Editing an antibody Fv against a winged helix-turn-helix protein

The target is a winged helix-turn-helix domain-containing protein from Streptosporangiaceae: MSVGLDYDETRPKWRQVYAHVKERIRSGELPPRSKVSEHRLVAEYGVVRDTVRKALRALREDGYVYTEHGIGSFVAEENAWPDD

The starting Fv, numbered sequentially along each chain: VH: EVQLQESGPSLVKPSQTLSLTCSVTGDSITKGIWSWIRKFPGNKLEYMGYILEGGMTFYHPSLKSRISITRDTSKNQYYLQLNSVTTEDTATYYCASDSKRVWGAGTTVTVSS VL: DIVLTQSPATLSVTPGDSVSLSCRASQSVEENLHWYQQKSHESPRLLIKYATKLESGIPSRFSGSGSGTDFTLSINSVETEDFGMYFCQQVNLQSTTFGGGTKLEIK

Predicted structure:
């Protein structure tokens, strides 16, 4: 986990991971079509795989990430992102 | 449109805690990234940290031992605390919405005996 | 941290001149580079987002170019209202940084 990041221990970690990844996507730090890997997110955020899976599911449901079966998950194009 | 306004003391003594409030209108602080940035004499900008949706915070590593960013979502306000200040913390402090790329007007804080 | 180096530090011009301000990044930031204007006693104002995209409400005399490590803000025919400080910013949620600024002043 990054030296500067801290979780609010009174709130679900998966929602915080979701929010942080979402903002990395919206800011362009994670550009469209870049790969989103479960094991990398587990390492980056210092959480268990189930937490990352919940966050990724929410990101897919909201249109920030798409999955190509057999290949992996990727950041969606900007026109798929929700407004607000 | 989103507007941000900083408030707090303009003078703080060395070794004390600097406490500032950002009041936000036109958007909810429960979503997006809400940050503190300071500008030193000589115009150097430093990104201090943020709080985001869900409560996660980030602090610049050089400040991590003495900084805290918190929020009160019922008041739509978020806060900066900077402990153990020295004269080198004299700066103009800005709150900002990173998601909307909008800043407050800033508040100048002088750390002096 | 990604270091952003702006040049020149000060640029003295006459209204009507065209100018270019430089921002260099110590490593690639791709297109995640933004330009702000700040006048005395005002909040910073976003001019250009994502290196090249003009922010709504900003005059078309402002433009941005570049990607990777070398970026330019151009002002075609400077107006008296354009004098002030200009900053570049790169956004990385674990390492957001700013350039040292360019002061645009009347000659």
């Amino acid at each position: 986990m990054s030296v500067g990041l801290d979780y609010d221990e009174t709130r679900p970690k998966w929602r915080q991971v979701y929010a942080h990844v979402k903002e990395r996507i919206r800011s362009g730090e994670l550009p469209p079509r870049s790969k989103v890997s479960e094991h990398r997110l587990v390492a980056e955020y210092g959480v268990v795989r189930d937490t990352v899976r919940k966050a990724l599911r929410a990101l897919r449901e909201d249109g920030y990430v798409y999955t190509e079966h057999g290949i992996g998950s990727f950041v969606a194009e900007e026109n798929a992102w929700p407004d607000d | 449109e989103v507007q941000l306004q900083e408030s707090g003391p303009s003078l703080v003594k060395p070794s004390q805690t600097l406490s500032l409030t950002c009041s936000v209108t036109g958007d909810s602080i429960t979503k997006g990234i809400w940050s503190w940035i300071r500008k030193f004499p000589g115009n150097k900008l430093e990104y201090m940290g943020y709080i985001l949706e869900g409560g996660m915070t980030f602090y610049h590593p050089s400040l991590k031992s003495r900084i805290s960013i918190t929020r009160d979502t019922s008041k739509n306000q978020y806060y900066l605390q900077l402990n153990s200040v020295t004269t080198e913390d004299t700066a103009t402090y800005y709150c900002a919405s990173d998601s909307k790329r909008v800043w407050g007007a800033g508040t100048t804080v002088t750390v002096s005996s | 941290d990604i270091v952003l180096t702006q040049s020149p530090a000060t640029l003295s011009v006459t209204p009507g001149d065209s100018v270019s301000l430089s921002c260099r990044a110590s490593q690639s930031v791709e297109e995640n580079l933004h330009w702000y204007q700040q006048k005395s006693h005002e909040s910073p104002r976003l001019l250009i987002k994502y290196a090249t995209k003009l922010e709504s409400g900003i005059p078309s005399r402002f433009s941005g170019s570049g990607s990777g490590t070398d970026f330019t803000l151009s002002i075609n025919s400077v107006e008296t209202e354009d004098f002030g400080m200009y900053f570049c910013q790169q956004v990385n949620l674990q390492s957001t940084t700013f350039g040292g600024g360019t002061k645009l002043e009347i000659k």

All structures and binding changes here are computational predictions, not experimental observations.

Step 1. VH Y50F/G54F with VL N32D is far less likely to bind than the starting design, by the model. Originally, VH Tyr50 hydrogen-bonds to target His20, VL Asn32 hydrogen-bonds to the backbone of target Ser27, and VH Gly54 grazes target Asp8, Arg11 and Gln16. The variant has no reliable pose, so the lost hydroxyl, added bulk and new charge all remain suspects.

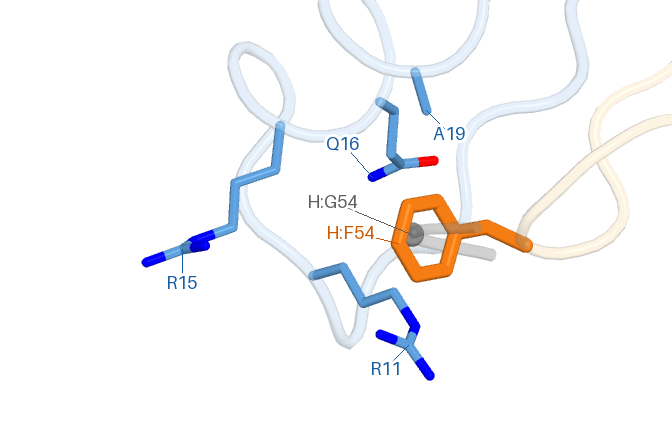
VH G54F near target Arg11, Arg15, Gln16 and Ala19, with the old side chain gray, the new one orange and target residues blue. These views use one predicted model apiece and draw its polar contacts as dashes; some don't hold up in repeat predictions, and the text doesn't count them.

Step 2. VH M56Q/D98F with VL V91P outperforms the starting design in silico and becomes the parent. VH Gln56 gives up methionine's packing on target Tyr7 and His20 but keeps Leu5, adds Asp6 and hydrogen-bonds to Gln16. VL Pro91 settles against target Gly28 and Glu29, while VH Phe98 only brushes the target. The pose shifts, and VH Arg101 gains a salt bridge to target Glu78. No single edit can be credited.

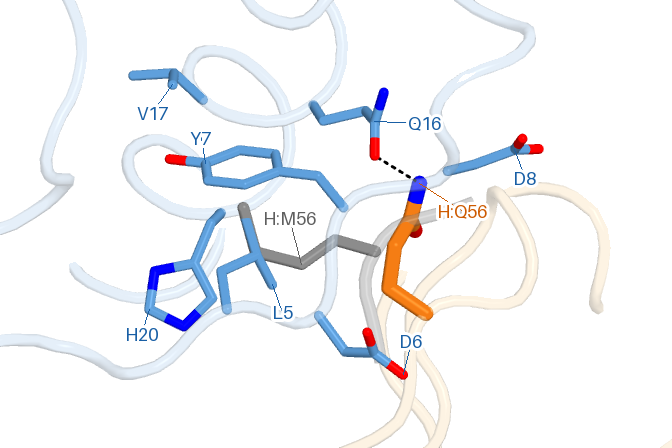
VH M56Q with target Leu5, Asp6, Tyr7, Gln16 and His20.

Step 3. VH G32D/S99K with VL Y50R is expected to reduce affinity sharply, so the parent stays. VH Lys99 forms salt bridges with target Glu23 and Asp84, but VL Arg50 loses tyrosine's packing on target Gly28, Pro31 and Pro32, and VH Asp32 makes no lasting contact. The pose moves and the bridge to target Glu78 breaks. The new charge pairs apparently cannot repay these losses.

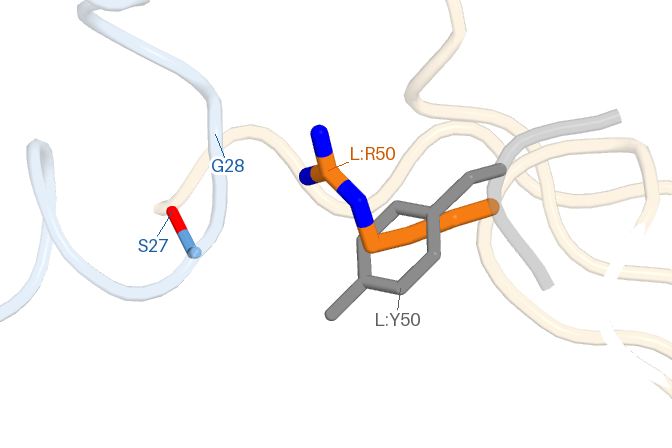
VL Y50R near target Ser27 and Gly28, with the old binder laid onto the new pose.

Step 4. With VH G54R alone, the modelled interaction gets much weaker. The parent's glycine lightly touches target Asp8, whereas the arginine variant cannot be placed with confidence. This loop position may lack room for a large side chain, and nearby target Arg11 could repel another positive charge.

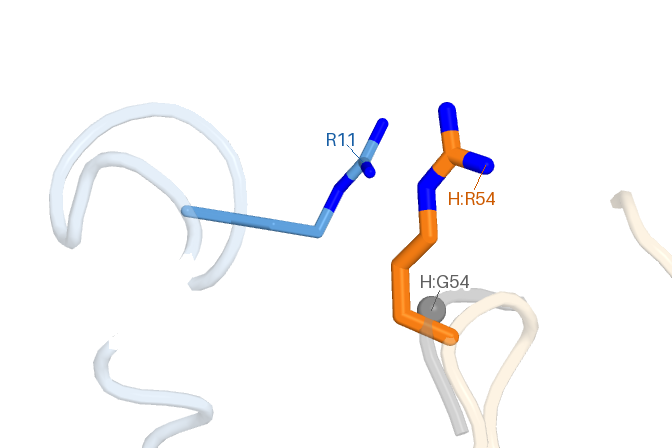
VH G54R beside target Arg11.

Step 5. VH F58N/F98L with VL L93I underperforms the parent by a wide margin in silico. VL Ile93 keeps leucine's contacts with target His20, Arg24 and Glu29 but loses Glu23, and VL Pro91 slips off target Glu29. Neither VH position makes much contact before or after. These small differences do not explain so large a drop.

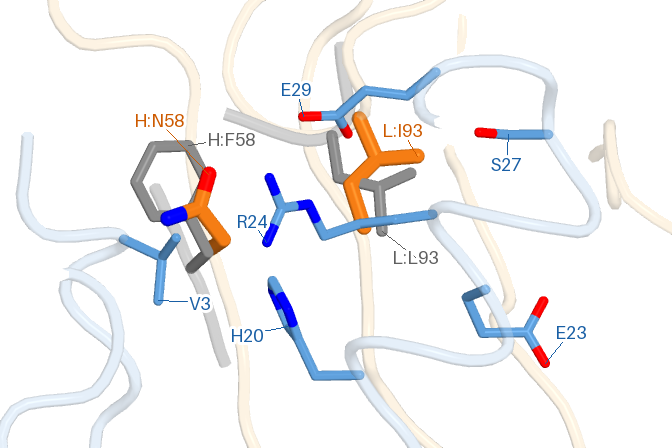
VL L93I and VH F58N with target Val3, His20, Glu23, Arg24 and Glu29.

Step 6. VH I33L is expected to enhance affinity and is carried forward. Both side chains pack on target Glu23. Elsewhere, VH Phe98 gains packing on target Ser27, and VL Leu93 loses target His20. Moving the side chain's branch point may improve the fit against this helix, though the contacts give no clear reason.

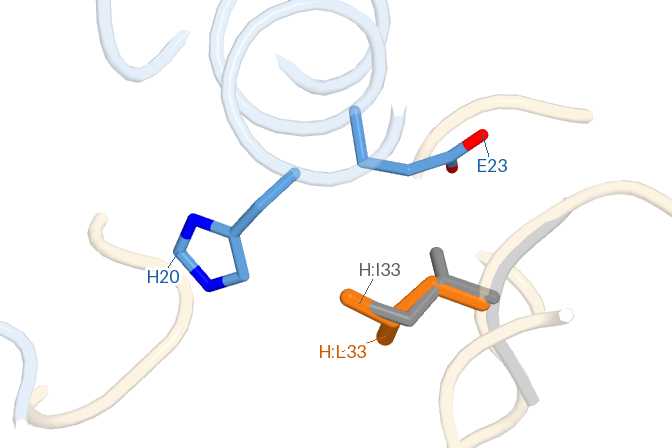
VH I33L with target His20 and Glu23.

Step 7. The modelled interaction gets stronger with VH L52F and VL N32R/L93V, making this the new parent. VH Phe52 keeps target Ala19 and His20 and also reaches Leu5. VL Arg32 adds packing on target Glu29 to that on Pro31. The smaller VL Val93 releases target Glu23 but holds Arg24 and the backbone hydrogen bond to Glu29. VL Lys49 and Tyr50 gain contacts with target Glu78, while VH Glu53 loses both a salt bridge to target Lys22 and an unfavorable approach to Glu23. Broader packing may help, but the edits are not tested separately.

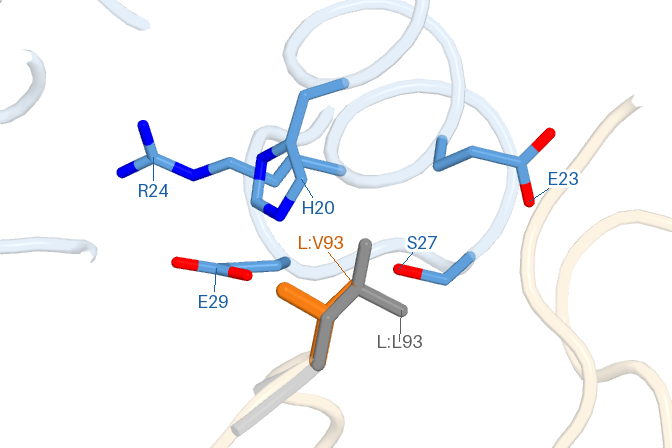
VL L93V with target His20, Glu23, Arg24, Ser27 and Glu29.

Step 8. VH F52W underperforms the parent in silico and is dropped. Tryptophan still packs on target Ala19 and His20, but both it and VH Gln56 lose target Leu5. A new hydrogen bond from VH Gln56 to the backbone of target Asp6 seems not to compensate. Phenylalanine's smaller ring probably fits this patch better.

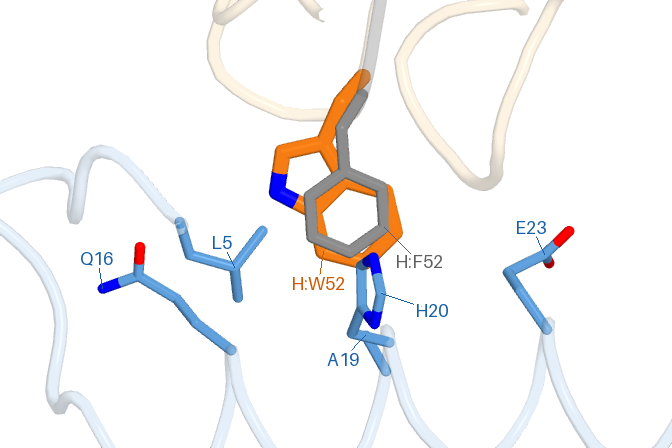
VH F52W with target Leu5, Gln16, Ala19, His20 and Glu23.

Step 9. VL Y50W leaves predicted affinity about the same, and tyrosine is kept. Tryptophan preserves the packing on target Gly28, Pro31, Pro32 and Glu78, adds Trp81, and trades a hydrogen bond to Glu78 for one to the Gly28 backbone. Either aromatic ring seems to suit this proline-rich surface.

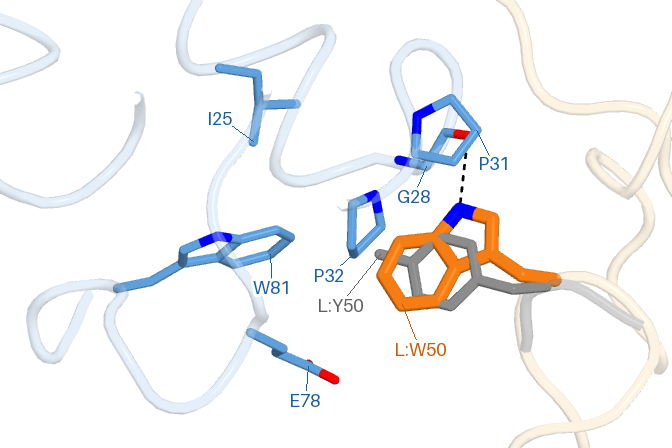
VL Y50W with target Gly28, Pro31, Pro32, Glu78 and Trp81.

Step 10. VH G32Y performs on a par with the parent in silico and is not adopted. Glycine hardly reaches target Glu23, while tyrosine packs on both Glu23 and Asp84. There is evidently room here, but covering acidic side chains with a ring may offer little.

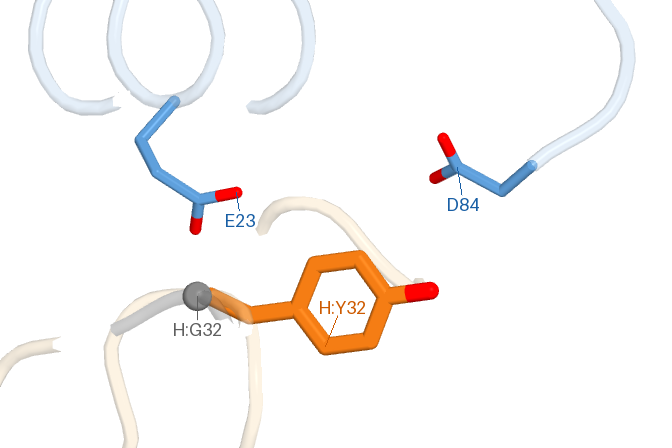
VH G32Y with target Glu23 and Asp84.

Step 11. VH L33Y/G54Y with VL P91S makes binding much less likely, by the model. Each new residue gains contacts: VH Tyr33 hydrogen-bonds to target His20, VH Tyr54 packs on target Arg11 and Gln16, and VL Ser91 hydrogen-bonds to the backbone of target Gly28. However, the hydrogen bonds from VH Tyr50 to target His20 and from VL His34 to the backbone of target Ser27 disappear. The new contacts may be displacing better ones.

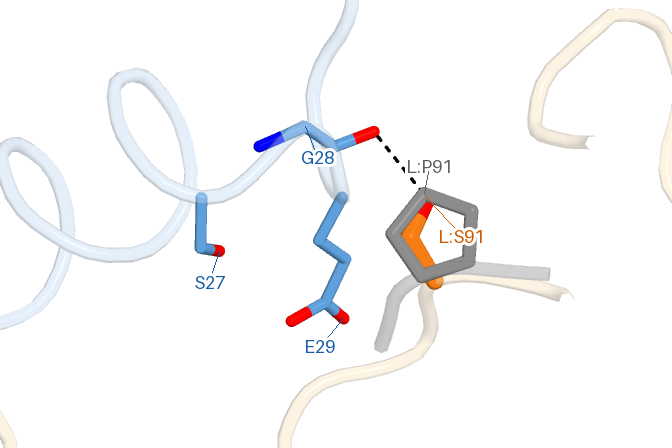
VL P91S with target Ser27, Gly28 and Glu29.

Step 12. A steep fall in affinity is predicted for VL P91D. Proline packs on target Gly28, and with aspartate no dependable pose emerges. A carboxylate is plausibly a poor match for backbone carbonyls and neighboring target Glu29, and proline's rigidity is lost too.

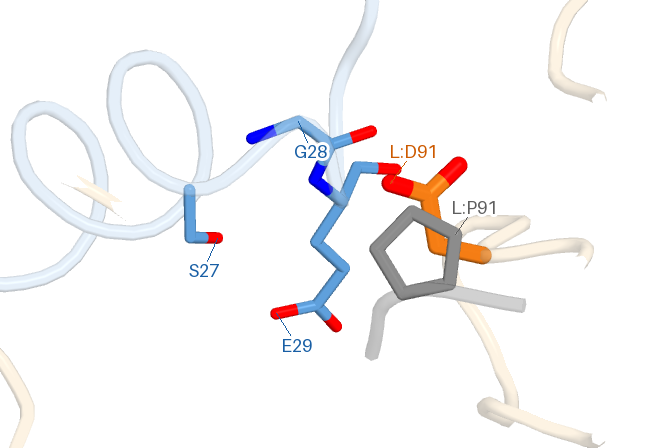
VL P91D with target Ser27, Gly28 and Glu29.

Step 13. VH L33R/F52L with VL R32N falls far below the parent in silico. VH Arg33 packs on target Glu23 without forming a salt bridge. The two reversions undo gains from step 7: VH Leu52 loses target Leu5, and VL Asn32 loses target Glu29. VL Lys49 and Tyr50 also lose contacts with target Glu78, so the cost may be spread across the interface.

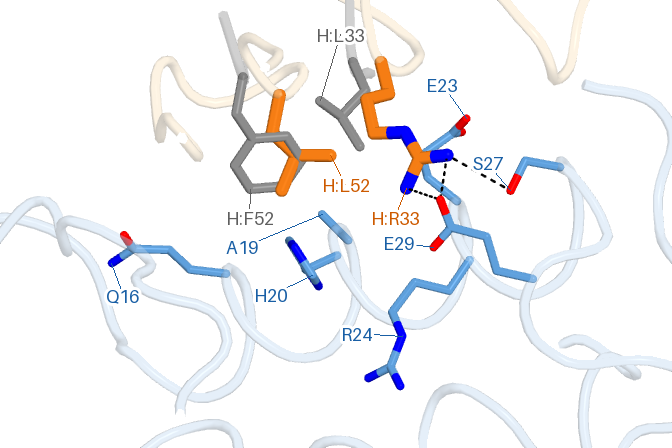
VH F52L/L33R with target Ala19, His20, Glu23 and Arg24.

Step 14. For VL R32E/Y50P/P91S, the modelled interaction is far weaker. The three parent residues together cover target Gly28, Glu29, Pro31 and Pro32, and the variant yields no trustworthy pose. Removing the aromatic ring and putting an acid near target Glu29 could both contribute.

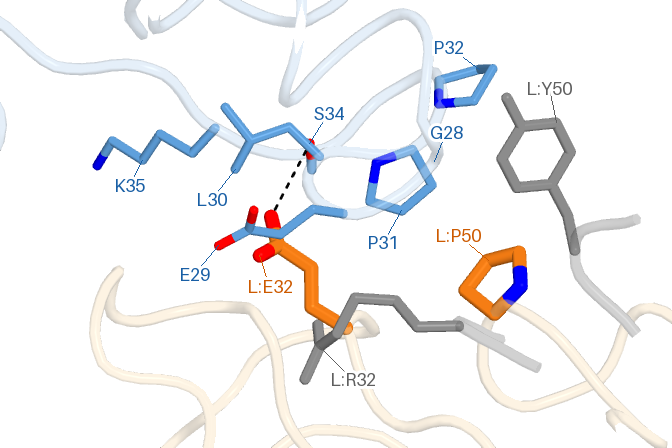
VL Y50P/R32E with target Gly28, Glu29, Pro31 and Pro32.

Step 15. VH Y50Q with VL P91R/V93N is expected to reduce affinity greatly. VH Gln50 loses the hydrogen bond to target His20. VL Arg91 engages target Ser27 instead of Gly28, and VL Asn93 keeps the backbone hydrogen bond to target Glu29 but loses packing on Arg24. Several supports vanish together, so their shares cannot be separated.

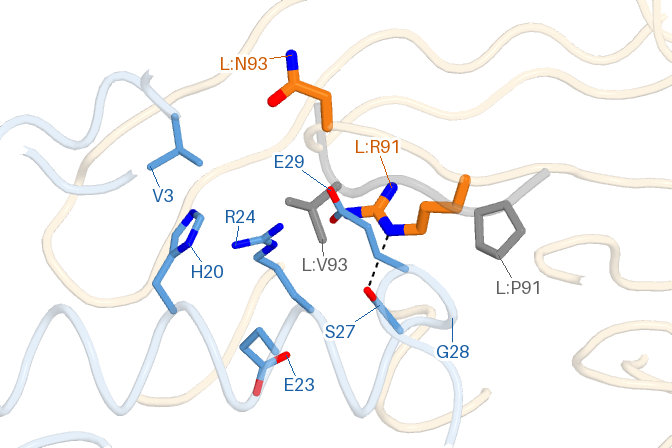
VL P91R/V93N with target Arg24, Ser27, Gly28 and Glu29.

Step 16. VL P91Q heavily underperforms the parent in silico. Glutamine touches more than proline does, spanning target Ser27, Gly28 and Glu29. Yet VL His34 moves its hydrogen bond from the backbone of target Ser27 to that of Gly28, and VL Tyr50 loses its hydrogen bond to target Glu78. Since even a neutral replacement fares poorly, proline's compact, rigid shape probably matters.

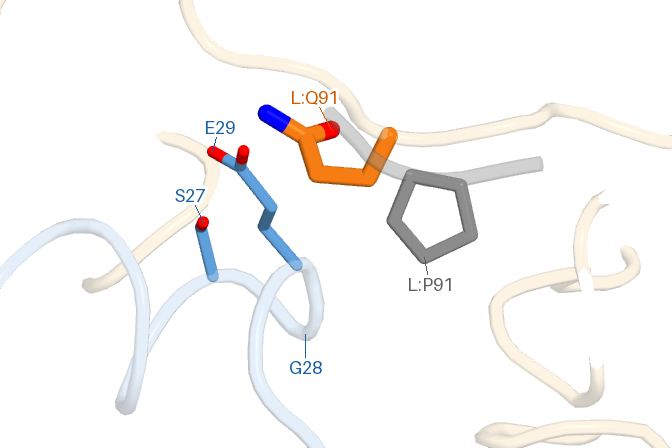
VL P91Q with target Ser27, Gly28 and Glu29.

The best design is the parent from step 7, carrying VH I33L/L52F/M56Q/D98F and VL N32R/V91P/L93V. It has a confidently modelled interface and is predicted to bind far better than the start.

Its sequence: VH: EVQLQESGPSLVKPSQTLSLTCSVTGDSITKGLWSWIRKFPGNKLEYMGYIFEGGQTFYHPSLKSRISITRDTSKNQYYLQLNSVTTEDTATYYCASFSKRVWGAGTTVTVSS VL: DIVLTQSPATLSVTPGDSVSLSCRASQSVEERLHWYQQKSHESPRLLIKYATKLESGIPSRFSGSGSGTDFTLSINSVETEDFGMYFCQQPNVQSTTFGGGTKLEIK

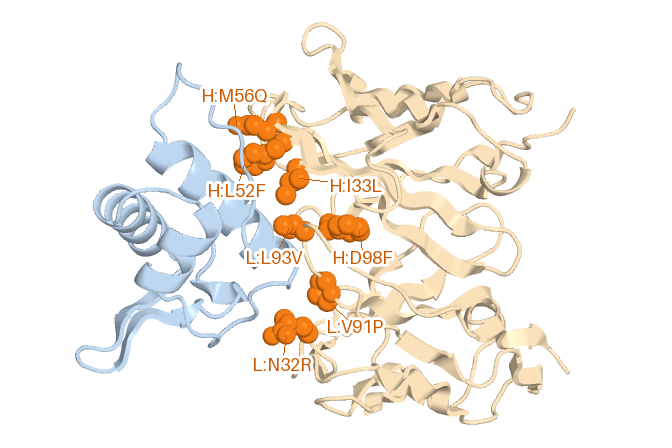
The final complex, with the target pale blue, the binder pale orange and side chains that differ from the start as orange spheres.

Against the target helix bearing Ala19, His20 and Glu23, the predictions favor leucine at VH 33, a tyrosine at VH 50 that hydrogen-bonds to His20, and phenylalanine rather than tryptophan at VH 52, reaching Leu5. Against the target loop from Gly28 to Pro32, they favor proline at VL 91 and either tyrosine or tryptophan at VL 50. VH Gln56, VL Arg32 and VL Val93 supply hydrogen bonds or packing, though each arrives only in a group of edits. At the edge, VH Lys100 pairs with target Asp84, and VH Arg101 and VL Lys49 with target Glu78.

The predictions argue against replacing VL Pro91 with polar or charged residues, putting large side chains in place of VH Gly54, and adding contacts at the expense of existing packing and hydrogen bonds.